Stepwise edits to a minibinder for gamma-glutamylaminecyclotransferase

Target, gamma-glutamylaminecyclotransferase: MAHVFVYGTLKRGQPNHKVMLDGAHGSAVFRGRGRTAEPYPLVIAGEYNIPRLLQLPGRGRCVAGEIYEVDEKMLRFLDDFEGCPDLYQRTAVRVRVLEWEGGARPGDSLRCFVYSTATYAPEWVHLPYHDSYDSEGAHGLRYHPREAR

Starting binder, 66 residues: QLSAAEQFIEANRPKRDEMRAYIAEARKAAGGPISAEALKKYFDKQGLDGEAPMKRLLDLQERFAQ

A model of the two together, with the target as the first chain:
């Protein structure tokens, strides 16, 4: 079992959340909410308005997201789903726990896997930095699912 | 039975594997993940057109990213 922090389209109420719920992919159990302990750039980038966490720790904002406990099967699926390691990379980050359910809180922070990218277009570092993602948010950048591309 | 997400992943796996092999030397030289800009510089230093591999990698990101 491992902890995965999701900040984008996999969150509850976001376009790809159903991917976390499908038992064919493995097991993912919601555990809580948190923010990255360090700042990162969270940008909405590209012609399909995809939320991307850039591997530039110390820049941007502390990013809000959800913590899931996943089995090995789900972790392998998410690696494939995120195009690891070529497109996104699975790294470990500290997450400050803001809300926890399903048992004893693990403390004030937790190391979680996160999918972020070092493989980003140079111009993305100049896009607006968000502290949270909502596909229907005030930014007005409508997410385009893969089947619509 | 494969889910829609699994079907997409499997259909595009050959392109991802081809790209991975294409940039393998650059990744080895970097000792880890490589930025699109660093990939361009890797090929430029060898007297090759680094713009093409950079664009290829970014195009795959747009195609496959969630």
């Amino acid at each position: 079992m491992a902890h995965v922090f999701v900040y984008g389209t996999l969150k509850r109420g976001q376009p790809n959340h159903k991917v976390m719920l499908d038992g064919a992919h493995g097991s993912a159990v919601f555990r809580g909410r948190g923010r990255t302990a360090e700042p990162y750039p969270l940008v909405i980038a590209g012609e399909y308005n995809i939320p991307r966490l850039l591997q530039l720790p110390g820049r941007g904002r502390c990013v809000a997201g959800e913590i899931y406990e996943v089995d090995e099967k789900m972790l392998r699926f998410l690696d494939d789903f995120e195009g690891c390691p070529d497109l996104y990379q699975r790294t470990a980050v500290r997450v400050r726990v803001l809300e926890w359910e399903g048992g004893a809180r693990p403390g004030d922070s937790l190391r979680c896997f996160v999918y972020s990218t070092a493989t980003y277009a140079p111009e993305w570092v100049h896009l607006p930095y968000h502290d949270s993602y909502d596909s229907e948010g005030a930014h007005g950048l409508r997410y385009h699912p893969r089947e619509a591309r | 039975q494969l889910s829609a997400a699994e079907q997409f992943i499997e259909a595009n796996r050959p392109k991802r594997d081809e790209m991975r092999a294409y940039i393998a030397e650059a990744r080895k030289a970097a000792g880890g993940p490589i930025s699109a800009e660093a990939l361009k510089k890797y090929f430029d230093k060898q007297g090759l057109d680094g713009e093409a591999p950079m664009k290829r990698l970014l195009d795959l990101q747009e195609r496959f990213a969630q």

The binder's first helix lies across target Phe77, Asp80 and Phe81 and the loop bearing Asp86. Its third helix and tail reach target Arg52, Leu87, Thr119 and Arg149. All structures and binding effects here are computed, not measured, and reflect how a structure prediction model rates the interface. Each step edits the incumbent, the best binder so far, and is compared with it.

1. Y22L+E62D+Q66N. Binder Tyr22 makes no stable contact, Glu62 forms a salt bridge with target Arg52, and Gln66 meets target Thr9, Phe81, Tyr143 and Arg146. The variant is predicted to bind more tightly and becomes the incumbent. Asp62 keeps the bridge, and Asn66 keeps target Thr9 and Phe81. Shorter side chains of the same chemistry may fit better, though no edit is isolated.

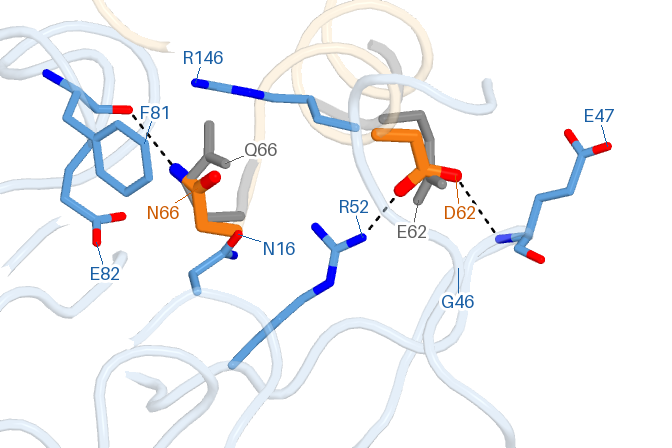
Q66N and E62D near target Arg52, Phe81 and Arg146, with old side chains gray, new ones orange and target residues blue. These views use one predicted model apiece and draw its polar contacts as dashes; a bond that most other predictions lack is treated as absent in the text.

2. N66Y. Binder Asn66 hydrogen-bonds to the backbone of target Phe81 and, through its own backbone, to target Thr9. Predicted binding is weaker. Tyr66 rests against target Asn16, Phe81 and Arg146 but makes neither bond, suggesting that bulk cannot replace these polar links.

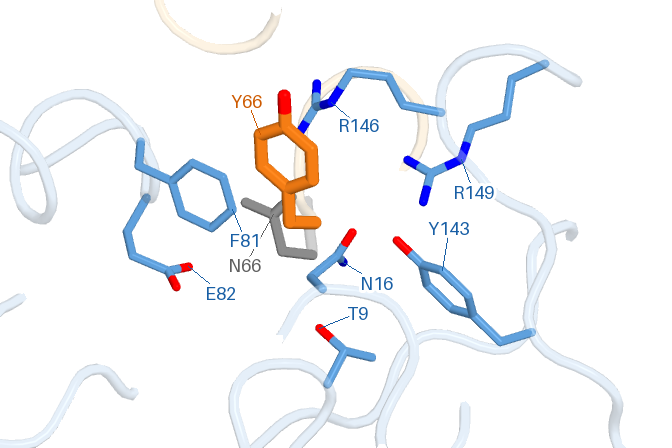
N66Y among target Thr9, Asn16, Phe81 and Arg146.

3. S3V. Binder Ser3 lies against target His25 and hydrogen-bonds to it. The edit is predicted to be harmful. Val3 still touches the histidine, but has no hydroxyl to bond with it, which probably explains the loss.

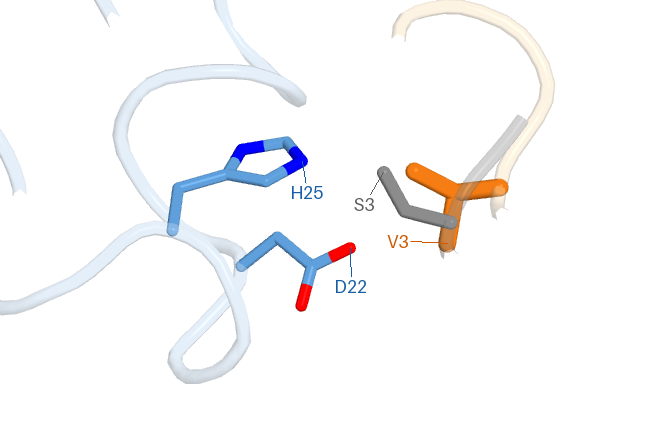
S3V beside target Asp22 and His25.

4. S3H+A65Y. Binder Ser3 bonds to target His25, while Ala65 sits against target Ile50 and Tyr88. The pair comes out behind in the prediction. Tyr65 adds contacts with target Arg52 and Leu87, but His3 has no stable partner, and binder Ala5 leaves target Phe77 and Phe81. Loosening the first helix may outweigh the tail's added contacts.

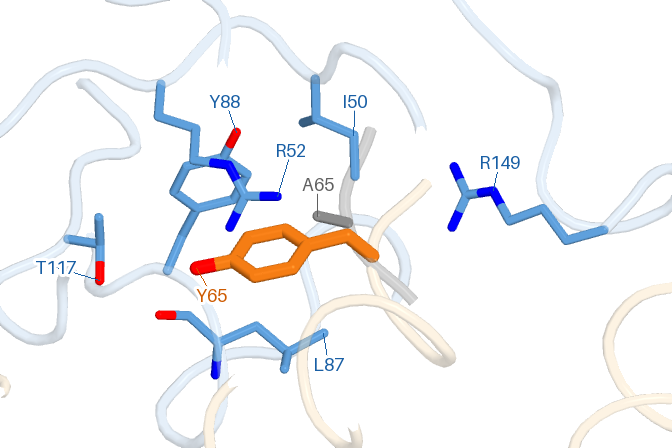
A65Y with target Ile50, Arg52, Leu87 and Tyr88.

5. I23K+A36M+L58Y. Binder Ile23 touches target Asp86, Ala36 grazes target Thr119 and Tyr120, and Leu58 meets target Ala121. By the model, this variant is far less likely to bind. It cannot be placed reliably on the target, so contacts do not reveal which edit is responsible.

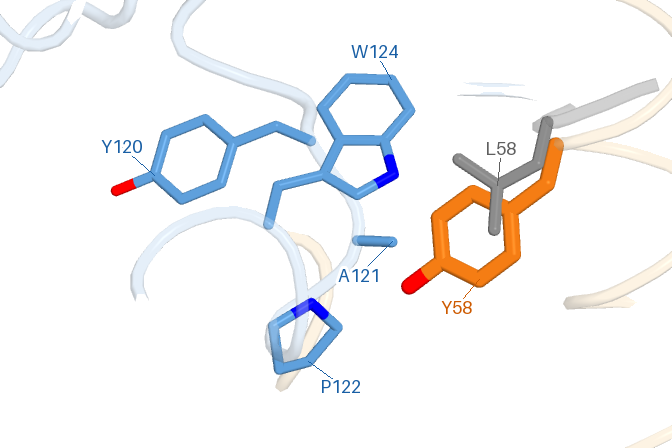
L58Y near target Tyr120, Ala121 and Pro122.

6. R13H+L58E+A65I. Binder Arg13 forms a salt bridge with target Asp80, Leu58 touches target Ala121, and Ala65 meets target Ile50 and Tyr88. Predicted binding is much weaker, with no dependable bound arrangement. A lost charge pair, a new charge at a nonpolar contact and crowding in the tail are all plausible causes.

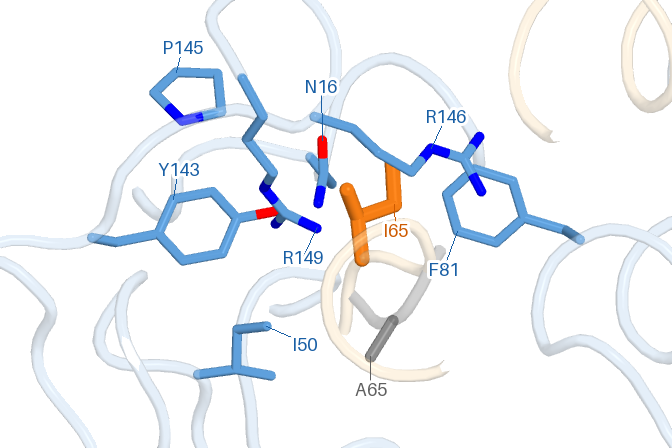
A65I, overlaid on the earlier design's pose, near target Ile50, Phe81 and Tyr143.

7. R13F. Only binder Arg13, the partner of target Asp80, changes. The variant is predicted to bind far more weakly, and its placement is uncertain. Phenylalanine cannot pair with a carboxylate, so the salt bridge is probably an important anchor.

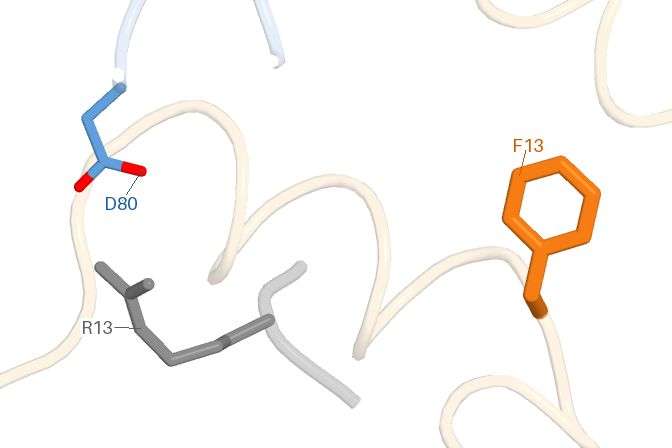
R13F, overlaid on the earlier design's pose, beside target Asp80.

8. E37Y. Binder Glu37, in the second helix, leans on target Pro122. The edit is predicted to be harmless but brings no clear gain, and is not kept. Tyr37 touches the same proline, so the ring apparently adds little.

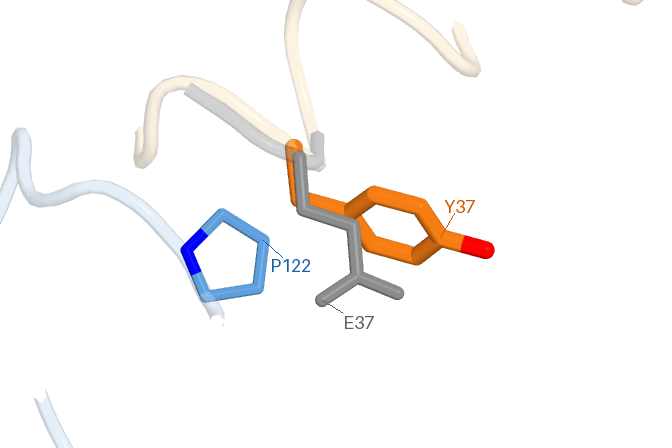
E37Y next to target Pro122.

9. S3F+E6D+A36V. Binder Ser3 bonds to target His25, Glu6 lies against target His25 and Phe77, and Ala36 skims target Thr119 and Tyr120. The prediction puts this variant behind. Val36 packs more fully and Asp6 bonds to target His25, but Asp6 no longer reaches target Phe77 and Phe3 has no lasting contact. Losing the serine hydroxyl may again contribute.

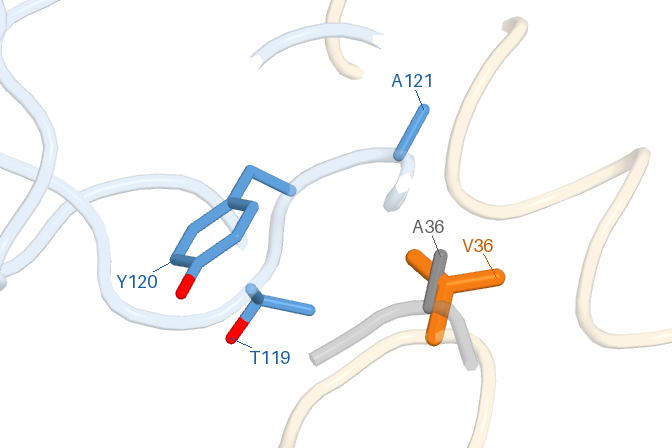
A36V beside target Thr119, Tyr120 and Ala121.

10. R16K+M19S+E37R. Binder Arg16 pairs with target Asp80 and bonds to the target backbone at Asp80 and Cys84. Binder Met19 covers target Asp86 and Leu87, and Glu37 touches target Pro122. The model finds binding far less likely and offers no reliable complex. One possible cause is that lysine keeps the charge but lacks arginine's spread of hydrogen-bond donors.

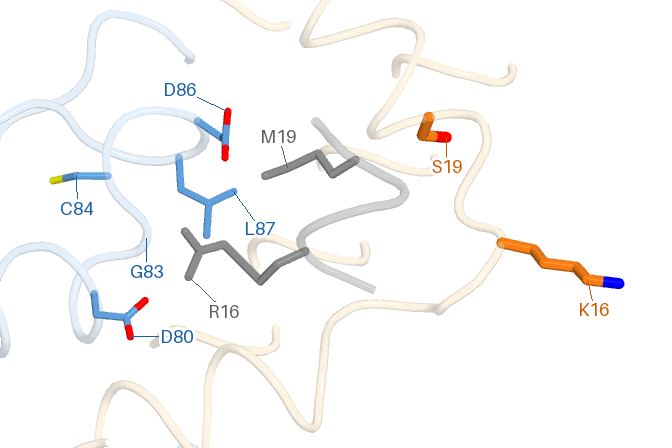
R16K and M19S, overlaid on the earlier design's pose, near target Asp80, Cys84, Asp86 and Leu87.

11. L57Y. Binder Leu57, in the third helix, touches target Thr119. Predicted binding is stronger, and the variant becomes the incumbent. Tyr57 keeps that contact, lies against target Asp86 and Leu87, and hydrogen-bonds to their backbone. A ring tipped with a hydroxyl seems well suited to reaching this loop's peptide groups.

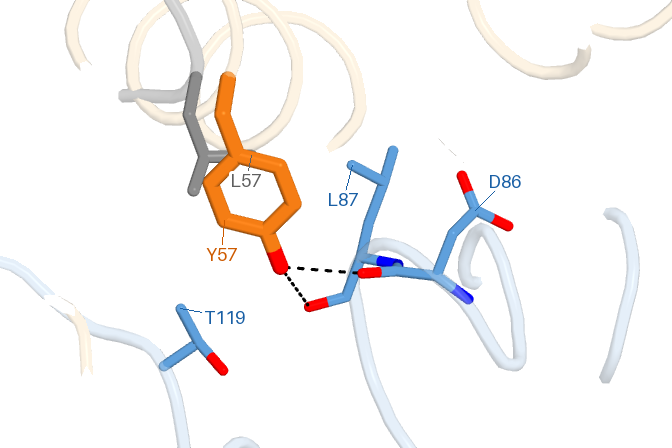
L57Y with target Asp86, Leu87 and Thr119.

12. I9L+I34F+L39H. Binder Ile9 sits on target Asp80 and Phe81. The backbone of binder Ile34 bonds to target Thr119, which binder Leu39 only brushes. The set comes out far behind in the prediction. Leu9 keeps its partners, Phe34 trades the bond for packing, and His39 makes no stable contact. Binder Tyr57 and Leu60 stop packing against target Leu87, perhaps because the helices shift.

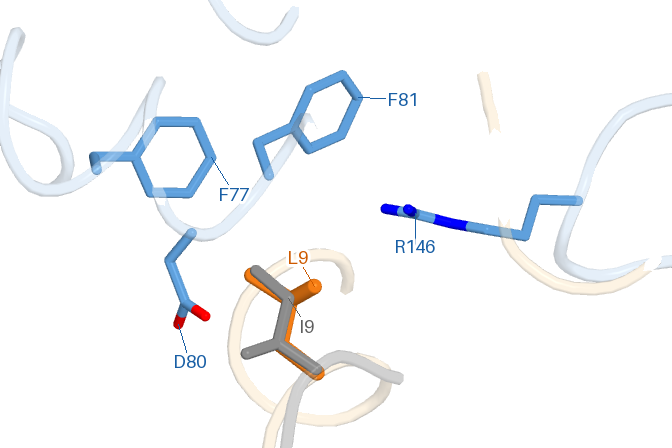
I9L near target Phe77, Asp80 and Phe81.

13. R16T+A36N+D62N. Binder Arg16 now pairs with target Asp86, Asp62 pairs with target Arg52, and Ala36 lightly touches target Ala118 to Tyr120. Together the edits are predicted to be very harmful. Thr16 only grazes target Asp86, Asn62 hydrogen-bonds to target Arg52, and Asn36 bonds to the backbone of target Tyr120. These neutral bonds probably cannot make up for the lost salt bridges.

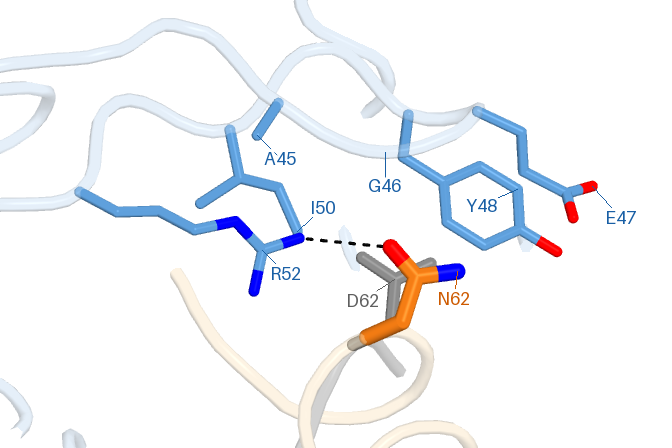
D62N among target Glu47, Tyr48 and Arg52.

14. R13I+R16Y+A65L. Binder Arg13 and Arg16 pair with target Asp80 and Asp86, respectively, and Ala65 meets target Ile50 and Tyr88. Much weaker binding is predicted. Leu65 retains the alanine's partners, whereas Ile13 and Tyr16 hold none. Removing positive charge opposite the acidic patch is the likeliest cause.

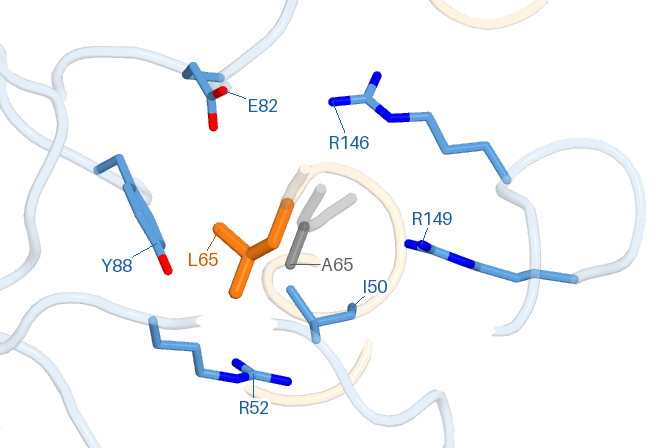
A65L near target Ile50, Tyr88 and Arg149.

15. Y57S. Binder Tyr57 spans target Asp86, Leu87 and Thr119. The variant is predicted to bind much more weakly. Ser57 has no stable partner, and binder Ile34 loses its bond to target Thr119. A hydroxyl appears useful here only with the ring's reach and surface.

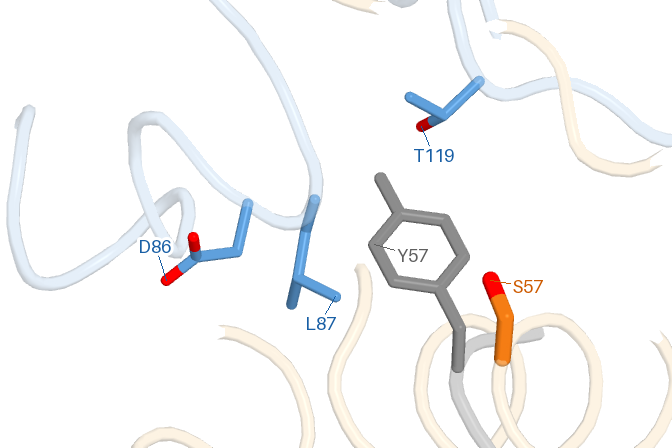
Y57S with target Asp86, Leu87 and Thr119.

16. S3T+L58Y. Binder Ser3 bonds to target His25, and Leu58 now just skims target Tyr120 and Ala121. The pair comes out ahead in the prediction and is carried forward. Thr3 keeps the bond and adds packing against the histidine, while Tyr58 settles against target Tyr120 and Ala121. Either edit may supply the gain. L58Y also appears in step 5, which suggests that I23K or A36M causes that loss, although the backgrounds differ.

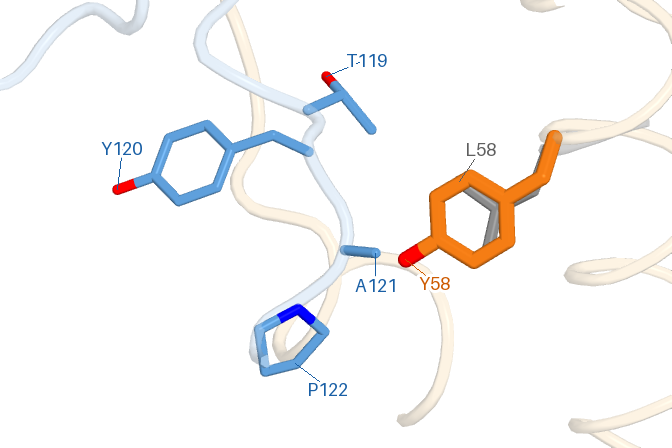
L58Y beside target Thr119, Tyr120, Ala121 and Pro122.

17. A65S. Binder Ala65 now rests on target Tyr143. Predicted binding is essentially unchanged, and the incumbent stays. Ser65 hydrogen-bonds to target Asn16, Tyr143 and Arg146, but these bonds may only repay the cost of taking a hydroxyl out of water.

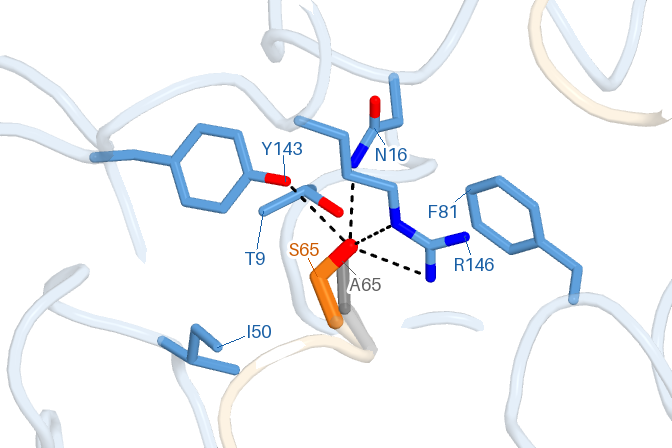
A65S among target Asn16, Ile50, Tyr143 and Arg146.

The best design comes from step 16. It carries S3T+Y22L+L57Y+L58Y+E62D+Q66N and is predicted to bind far more tightly than the starting binder.

Final binder: QLTAAEQFIEANRPKRDEMRALIAEARKAAGGPISAEALKKYFDKQGLDGEAPMKRYYDLQDRFAN

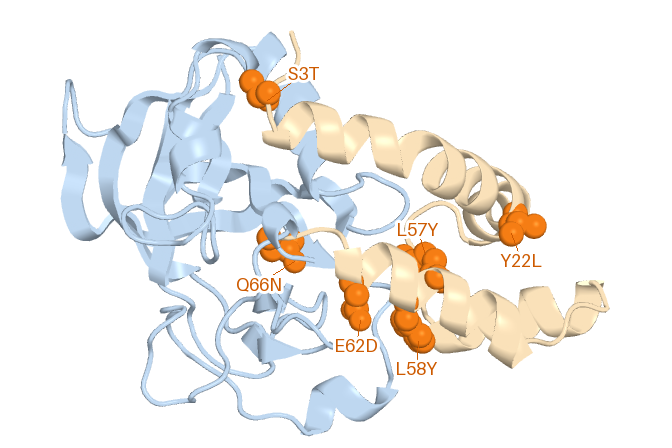
The final complex, with the target pale blue, the binder pale orange and side chains that differ from the start as orange spheres.

The predictions favor a binder that matches this target's charges and reaches its loop backbone. Binder Arg13 and Arg16 face target Asp80 and Asp86, binder Asp62 faces target Arg52, and binder Tyr57 bonds to the target backbone at Asp86 and Leu87. Single edits support Arg13 and Tyr57, whereas the case for Arg16 and Asp62 rests on combined edits. The model also favors a small hydroxyl side chain at binder position 3 for target His25, and a compact amide at binder position 66, which in the final complex bonds to target Tyr7, Tyr88 and the Pro51 backbone. Binder Tyr58 may help by covering target Tyr120 and Ala121.

The predictions argue against neutralizing the charge pairs, shortening binder residue 57, removing the hydroxyl at 3 or placing a bulky ring at 66. Alanine and serine both suit binder position 65, where larger residues occur only in combinations predicted to bind more weakly. Added contacts appear useful mainly when the existing polar anchors survive.